The target was a bacterial NADAR domain-containing protein, and the binder was a nanobody (VHH) of 118 residues.

Target sequence: MGRAVRGFDDAAWKHAAFDLVVQGNLAKFSQHAAMGEFLLRTGEQVLVEASPYDAIWGIGMAASHADAREPARWRGQNLLGFALMAVRDRLRAG

Starting design: QVQLQESGGGLVQAGGSLRLSCAASGTDLSIYIVGWYRQAPGKERELVAGISTGGSTFYADSVKSRFTISRDNAKNTVYLQMNSLKPEDTAVYYCAAVTIRRRPGLYWGQGTQVTVSS

The predicted pose of the binder on its target:
């Protein structure tokens, strides 16, 4: 069960939103060494945005929910988690 | 309700400058990653510049060193200073804002035309 991004539902604009989130965070984490080091120290862990009201950028449940640790049972796509893992990969390669 | 309004577009000679503004209402823009996109006729929309919530900036290679993005949180506005403009910069420029915090959302302005004549 997903939730549309507020303010605009066009699929083309949604793809632009993901790119903007990735590029903005890449700039932030690459330009602030302590933040970049923190992100790199998460290793290969799956990064999770526990948000009960956001099934697009988060997992659609609070961190305290029993299923938050079971990706197969999430109610959201966790796109913020995926964006940050992409940033982590980019930082590791550079 | 959240609204973004672009301004500052127009006709300018090659080599000239323009400053675009993206003013927000209905929300605090300081919690958004803000980007400027442009779309020329017959081309795909491209991200040309952006600024994170913490002020970190990024630019497409085609505009690096010529364009500068900045944020004035007190005026709830993001700017794109465009210098050394070229005919190939001609496009409709769109402001976009995305936040994952509190009330996740993606918002776009209606666009402002920039035309660079030779």
């Amino acid at each position: 069960m997903g939730r549309a991004v507020r303010g605009f539902d066009d699929a083309a604009w949604k793809h632009a939103a993901f790119d903007l989130v990735v590029q903005g965070n890449l700039a932030k984490f690459s330009q602030h060494a302590a933040m970049g080091e923190f992100l790199l120290r998460t290793g290969e862990q799956v990064l999770v945005e526990a948000s009960p009201y956001d099934a697009i950028w988060g997992i659609g449940m609070a961190a305290s929910h029993a299923d938050a640790r079971e990706p197969a049972r999430w109610r959201g796509q966790n796109l913020l988690g995926f964006a940050l893992m992409a940033v982590r990969d980019r930082l590791r390669a550079g | 309700q959240v609204q973004l309004q672009e301004s500052g577009g127009g006709l300018v000679q090659a080599g000239g400058s323009l400053r675009l503004s993206c003013a927000a209402s209905g929300t605090d823009l300081s919690i958004y990653i803000v980007g400027w996109y442009r779309q020329a006729p017959g081309k795909e929309r491209e991200l040309v510049a952006g600024i994170s919530t913490g002020g970190s900036t990024f630019y497409a290679d085609s505009v690096k060193s010529r364009f500068t993005i900045s944020r004035d949180n007190a005026k709830n506005t993001v700017y794109l200073q465009m210098n050394s403009l070229k005919p190939e910069d001609t496009a409709v420029y769109y402001c976009a804002a995305v936040t994952i915090r509190r009330r996740p959302g993606l918002y776009w302005g209606q666009g402002t035309q920039v035309t660079v004549s030779s």

All structures and binding effects described here were computed, and none was measured. Residues are numbered sequentially along each chain, without an antibody numbering scheme, and every mutation was in the binder.

The starting design lay along a helical stretch of the target. Binder I33 in CDR1 rested on target L20 and G24. In CDR2, F58 covered target L20, Q23, G24 and A27, while S56 hydrogen-bonded to target Q31. CDR3 placed V98 on target L20 and V21, I100 on target W57 and L80, and L106 on target V5, W13 and A17. The framework contributed through Y37, L47 and W108. This was the first working design, meaning the best so far, on which each new design was built and against which it was compared.

## Design 1: I33V

After I33V, the predicted affinity for the target was lower. The isoleucine had packed against target L20 and G24, whereas the valine variant could not be placed reliably on the target. Valine is shorter by one carbon and may have reached this surface less well. The mutation was dropped.

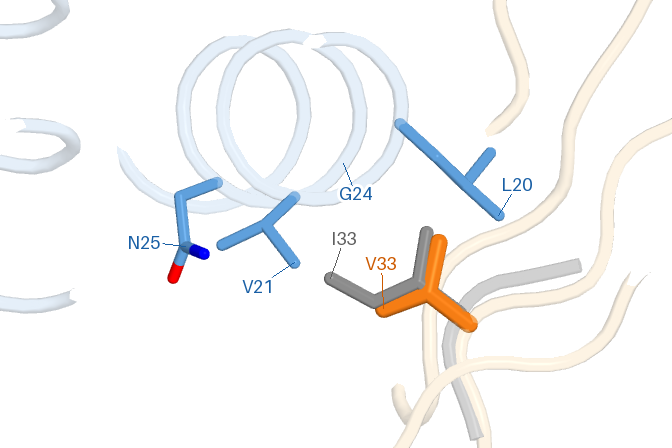
I33V beside target L20, V21, G24 and N25, with the old side chain in gray, the new one in orange and target residues in blue. Throughout, dashed lines are the polar contacts of just the one model drawn; the description keeps to bonds found in a majority of the models.

## Design 2: I33P and G35L

This design combined I33P and G35L in CDR1. Predicted affinity worsened. Binder I33 and G35 had both been near target L20, the glycine only grazing it, and no dependable binding mode emerged for the variant. Proline could have distorted the backbone, or leucine could have crowded the interface. Neither was kept.

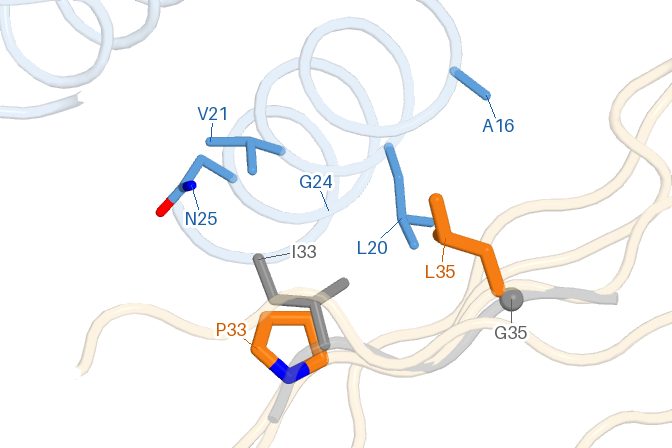
I33P and G35L laid onto the earlier pose, near target A16, L20 and G24.

## Design 3: I33P and S56L

The predicted result for I33P with S56L was a setback, and both were discarded. Binder S56 had touched target A27 and hydrogen-bonded to target Q31, a bond that a leucine side chain cannot make. The variant's position was uncertain, and the proline may have been responsible instead.

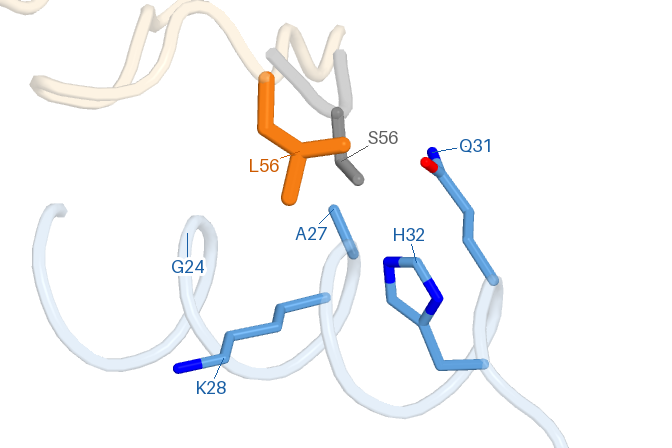
S56L near target A27, K28 and Q31.

## Design 4: S52N and R101G

After S52N and R101G, the predicted affinity was higher, and this became the working design. In CDR2, binder S52 had only brushed target G24; the longer asparagine packed against it and hydrogen-bonded to its backbone. In CDR3, R101 had lacked a steady contact, whereas glycine lightly touched target S51, Y53 and D54. Binder Y37 also gained contact with target W13, and binder V98 with target W57. This comparison could not divide the credit between the mutations.

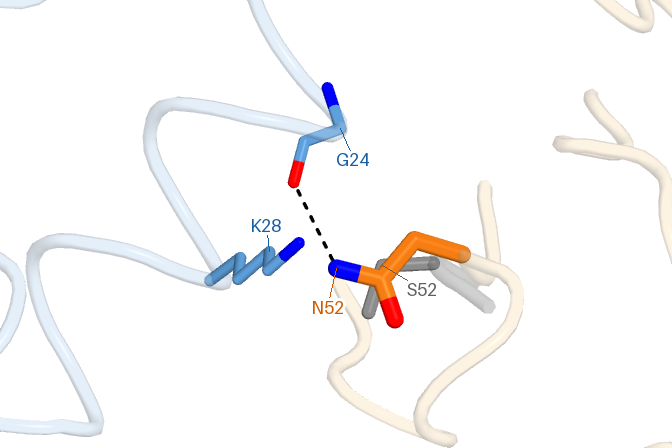
S52N beside target G24 and K28.

## Design 5: T99D and G101P

T99D and G101P were introduced together in CDR3. Predicted affinity declined, and neither was retained. Binder T99 had made no persistent contact, and G101 only faint ones. The variant gave no trustworthy pose. Proline may have restricted the loop, or aspartate may have been unwelcome near the acidic target D54.

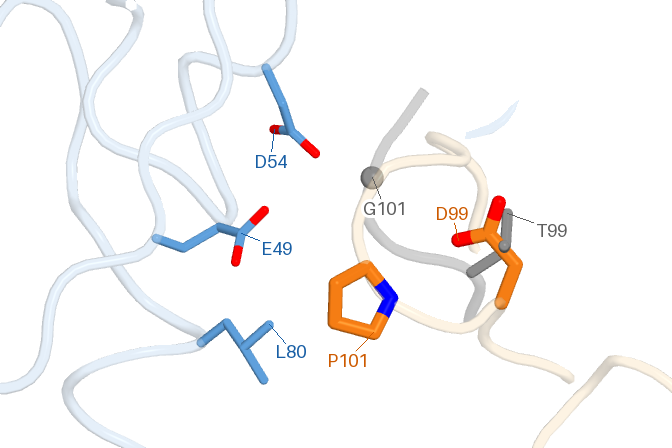
T99D and G101P near target E49, D54 and L80.

## Design 6: I33T and V98F

For I33T with V98F, the prediction was a large setback. In the working design, binder I33 and V98 both packed on target L20 and V21, and V98 also met target W57. The variant could not be positioned with confidence, so a poor fit of polar threonine or bulky phenylalanine on this hydrophobic patch remained an inference. Both were dropped.

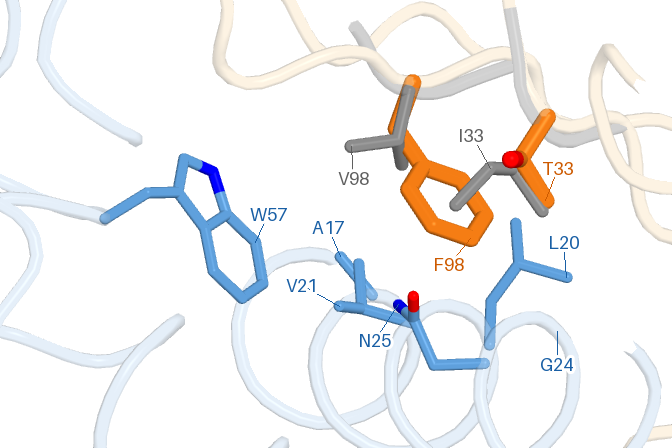
I33T and V98F laid onto the earlier pose, near target L20, V21 and W57.

## Design 7: I33Y

After I33Y, the predicted affinity was higher. Tyrosine preserved the isoleucine's packing on target L20 and V21, extended it to target G24 and hydrogen-bonded to target N25. A large ring with a polar tip apparently suited a hydrophobic patch with a polar edge. Elsewhere, the backbone of binder G101 gained a hydrogen bond to target D54, while binder V98 left target V21. The mutation joined the working design.

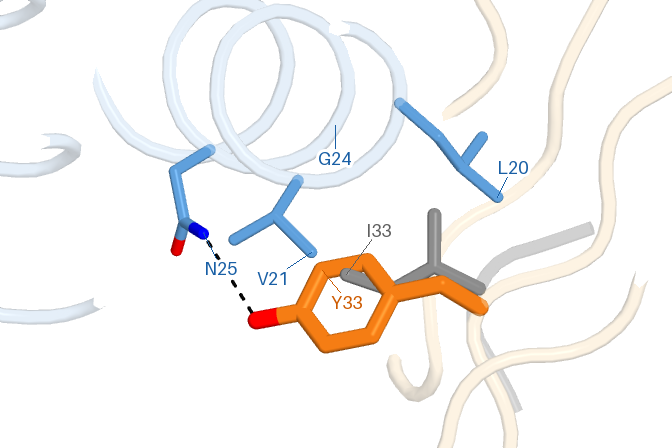
I33Y beside target L20, V21, G24 and N25.

## Design 8: G54D

The next design carried G54D in CDR2. Predicted affinity improved, and the mutation was carried forward. The glycine had made no steady contact, and the aspartate only grazed target K28. Attraction between their opposite charges may have helped, but the contacts alone did not explain the gain: binder Y33 lost target G24, and binder S56 lost target A27 and Q31.

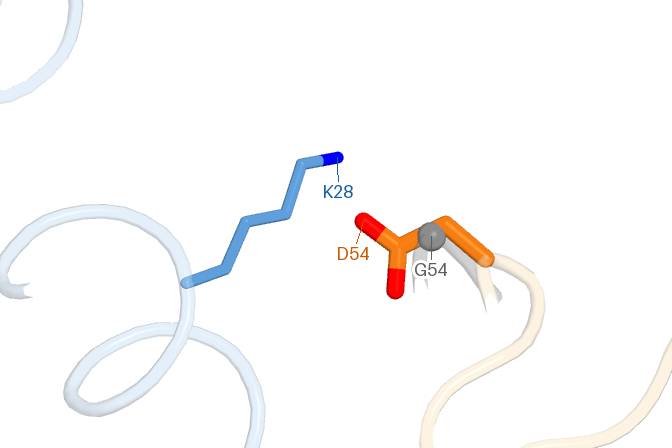
Binder G54D near target K28.

## Design 9: G35D

The predicted outcome for G35D was a large setback, and it was not kept. Binder G35 had sat in slight contact with target L20, and the variant had no reliable placement. Aspartate probably forced bulk and charge into a tight, nonpolar space.

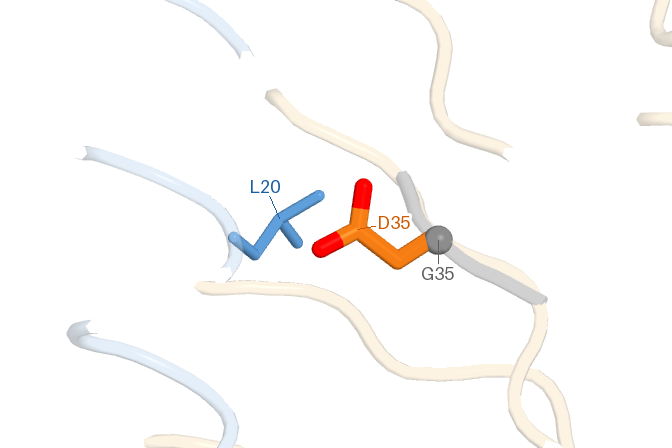
G35D laid onto the earlier pose, beside target L20.

## Design 10: G35E

After G35E, the predicted affinity was much lower, and the glycine stayed. The longer acidic side chain likewise yielded no credible pose. Together with the aspartate and the earlier design containing leucine, this suggested little room next to target L20, although only the two acids were tested alone.

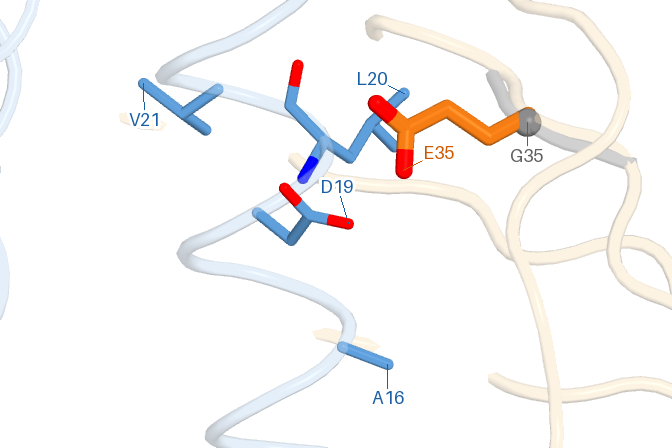
G35E near target A16, D19, L20 and V21.

## Design 11: G101R

G101R restored the original arginine. Predicted affinity worsened sharply. The backbone hydrogen bond from binder G101 to target D54 disappeared, and arginine barely reached that residue despite its complementary charge. Binder A96 also lost target W13, and binder I100 lost target V21. This isolated the value of glycine in the working design, where it was retained, and suggested that it let the loop approach closely.

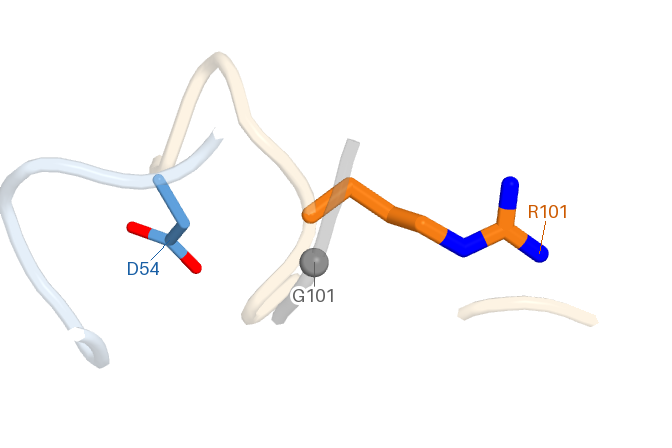
G101R beside target D54.

## Design 12: I100V

For I100V, the prediction was a major setback. In CDR3, isoleucine had spanned target V21, W57 and L80, but valine retained only W57. The shorter side chain probably underfilled this hydrophobic site, and a new contact between binder Q5 and target M1 did not compensate. The isoleucine was kept.

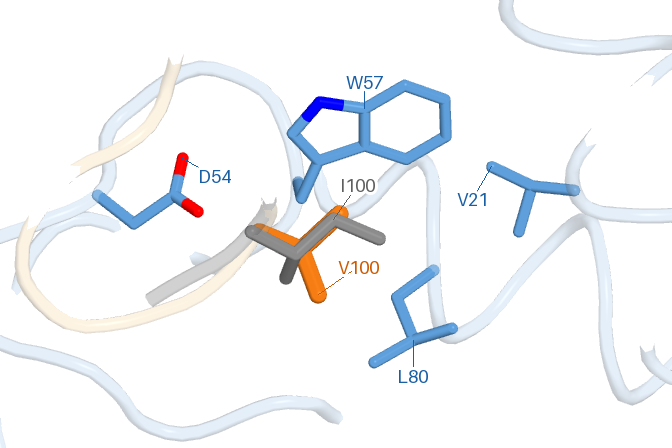
I100V among target V21, D54, W57 and L80.

## Design 13: R102Y and G105Y

After R102Y and G105Y, the predicted affinity was far lower, and both were set aside. Binder R102 had packed against target Y53, and G105 had skimmed target R6 and F8. Two added rings may have disturbed CDR3, but without a dependable pose the contacts offered no explanation.

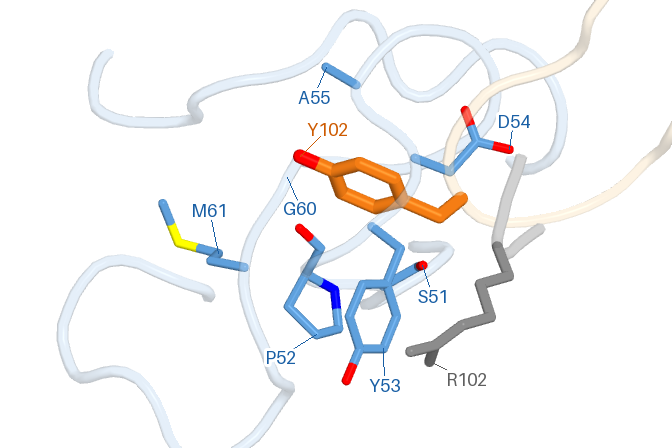
R102Y laid onto the earlier pose, near target S51, Y53 and D54.

## Design 14: I100L

This design carried I100L. Predicted affinity worsened, so the working design was unchanged. Leucine held target W57 and L80 but lost target V21, while binder V98 gained target L20. Leucine matches isoleucine in size but branches farther from the backbone, so shape appeared to matter as well as volume.

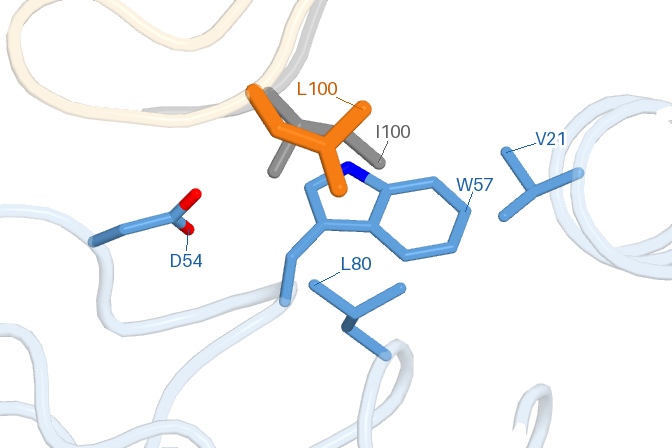
I100L among target V21, D54, W57 and L80.

## Design 15: L106E

The predicted result for L106E was a setback. In CDR3, leucine had packed on target G7, F8, W13 and A17; glutamate instead contacted and hydrogen-bonded to target H15. Binder Y37 gained a hydrogen bond to target D19 but lost packing on target W13 and A16, and binder R45 also left W13. The new polar contacts apparently did not repay the lost hydrophobic burial. The leucine remained.

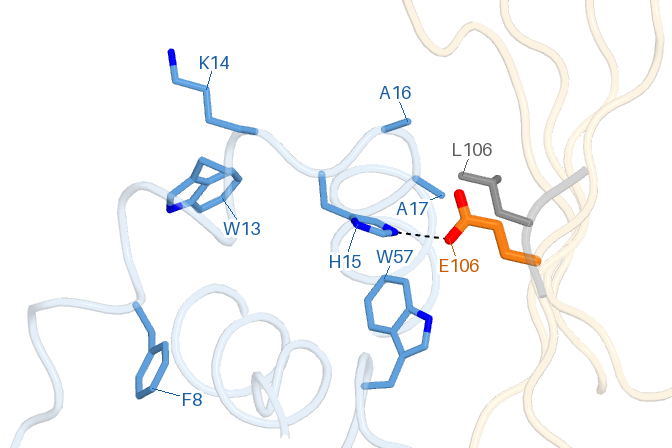
L106E near target F8, W13, H15 and A17.

## Design 16: Y33Q and G101L

After Y33Q and G101L, the predicted affinity was much lower. Glutamine packed on target L20 and hydrogen-bonded to its backbone, but gave up the tyrosine's contacts with target V21 and N25. Leucine made no lasting contact, forfeiting the glycine's bond to target D54. Binder Y37, Y94 and A96 also lost target W13. Either mutation could have caused the decline, and neither was adopted.

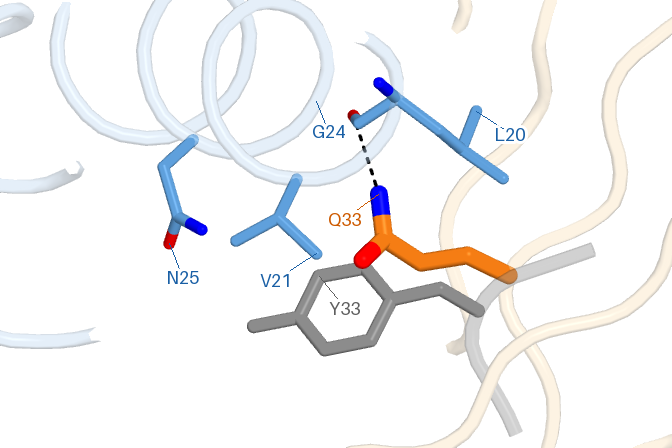
Y33Q beside target L20, V21, G24 and N25.

## Design 17: A96R

A96R was introduced at the base of CDR3. Predicted affinity fell steeply, and the mutation was discarded. Alanine had packed on target W13, whereas arginine only brushed target A16 and L20. Binder Y37, R45 and Y94 lost W13 too, suggesting that the long, charged side chain displaced the tryptophan from its seat against the framework.

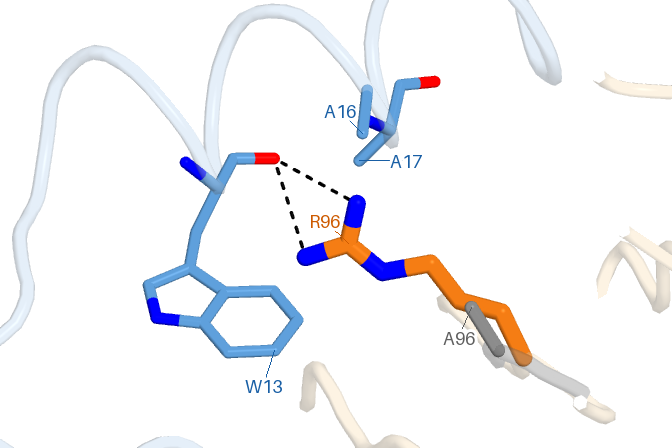
A96R near target W13, A16 and A17.

## Design 18: G50A

For G50A in CDR2, the prediction was a setback, and the glycine was retained. Both residues touched target L20 only lightly. Binder F58 lost packing on target L20 and G24, although binder Y33 gained packing on target G24 and N25, and binder D54 on target K28. The added methyl group may have shifted F58 away from the helix.

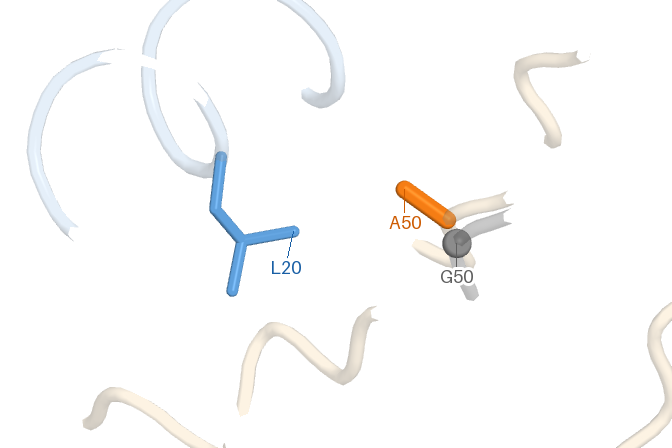
G50A beside target L20.

## Design 19: V98I and T99E

After V98I and T99E, the predicted affinity was lower. Isoleucine added target L20 to the valine's contacts with target A17 and W57, and glutamate, like threonine, only grazed W57. However, binder Y33 lost target V21 and binder I100 lost target L80. These losses may have outweighed the gain, though they could not be assigned to either mutation. Neither was kept.

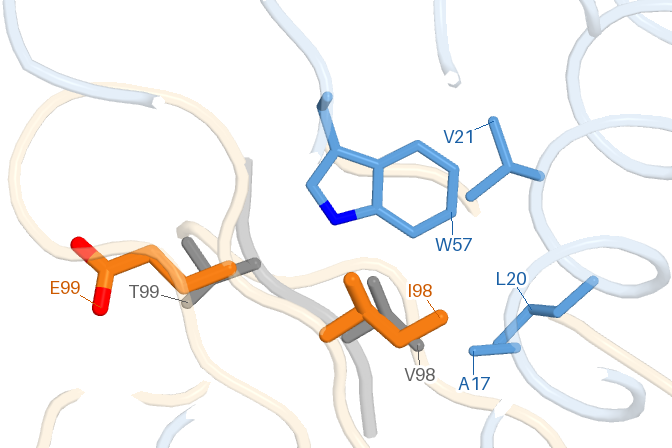
V98I and T99E near target A17, L20, V21 and W57.

## The final design

Design 8 was the best overall, carrying I33Y, S52N, G54D and R101G. Its predicted affinity was far better than that of the starting design, and its interface was modelled with moderate confidence.

Final sequence: QVQLQESGGGLVQAGGSLRLSCAASGTDLSIYYVGWYRQAPGKERELVAGINTDGSTFYADSVKSRFTISRDNAKNTVYLQMNSLKPEDTAVYYCAAVTIGRRPGLYWGQGTQVTVSS

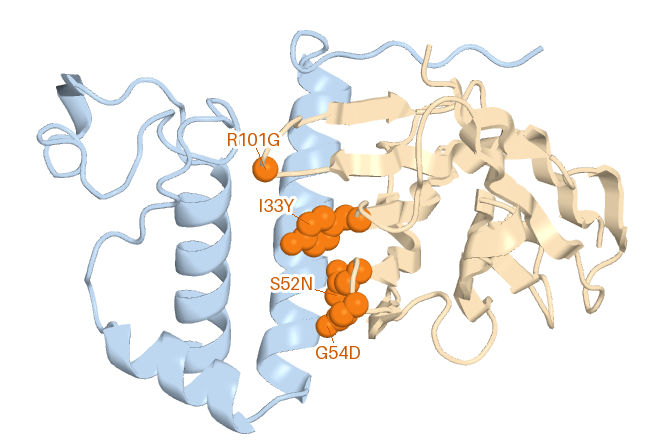
The final complex, with the target in pale blue, the binder in pale orange and side chains that differ from the start as orange spheres.

The predictions favored close hydrophobic packing at three target sites. Target W13 was surrounded by binder Y37, R45, Y94, A96, L106 and W108, with a small residue preferred at 96 and a nonpolar one at 106. The helical face around target L20 to G24 was covered by binder Y33, L47 and F58, with tyrosine the best residue tried at 33. Target W57 was met by binder V98 and I100, and isoleucine at 100, which also reached target V21 and L80, outperformed valine and leucine.

Polar contacts in the favored design bordered this core: binder Y33 to target N25, binder N52 to the backbone of target G24, and the backbone of binder G101 to target D54. Aspartate at binder position 54, near target K28, was also favored, for less certain reasons. The predictions argued against replacing the glycines at binder positions 35, 50 and 101, shortening the side chains at 33 and 100, and placing charge in the nonpolar sites at 35, 96 and 106.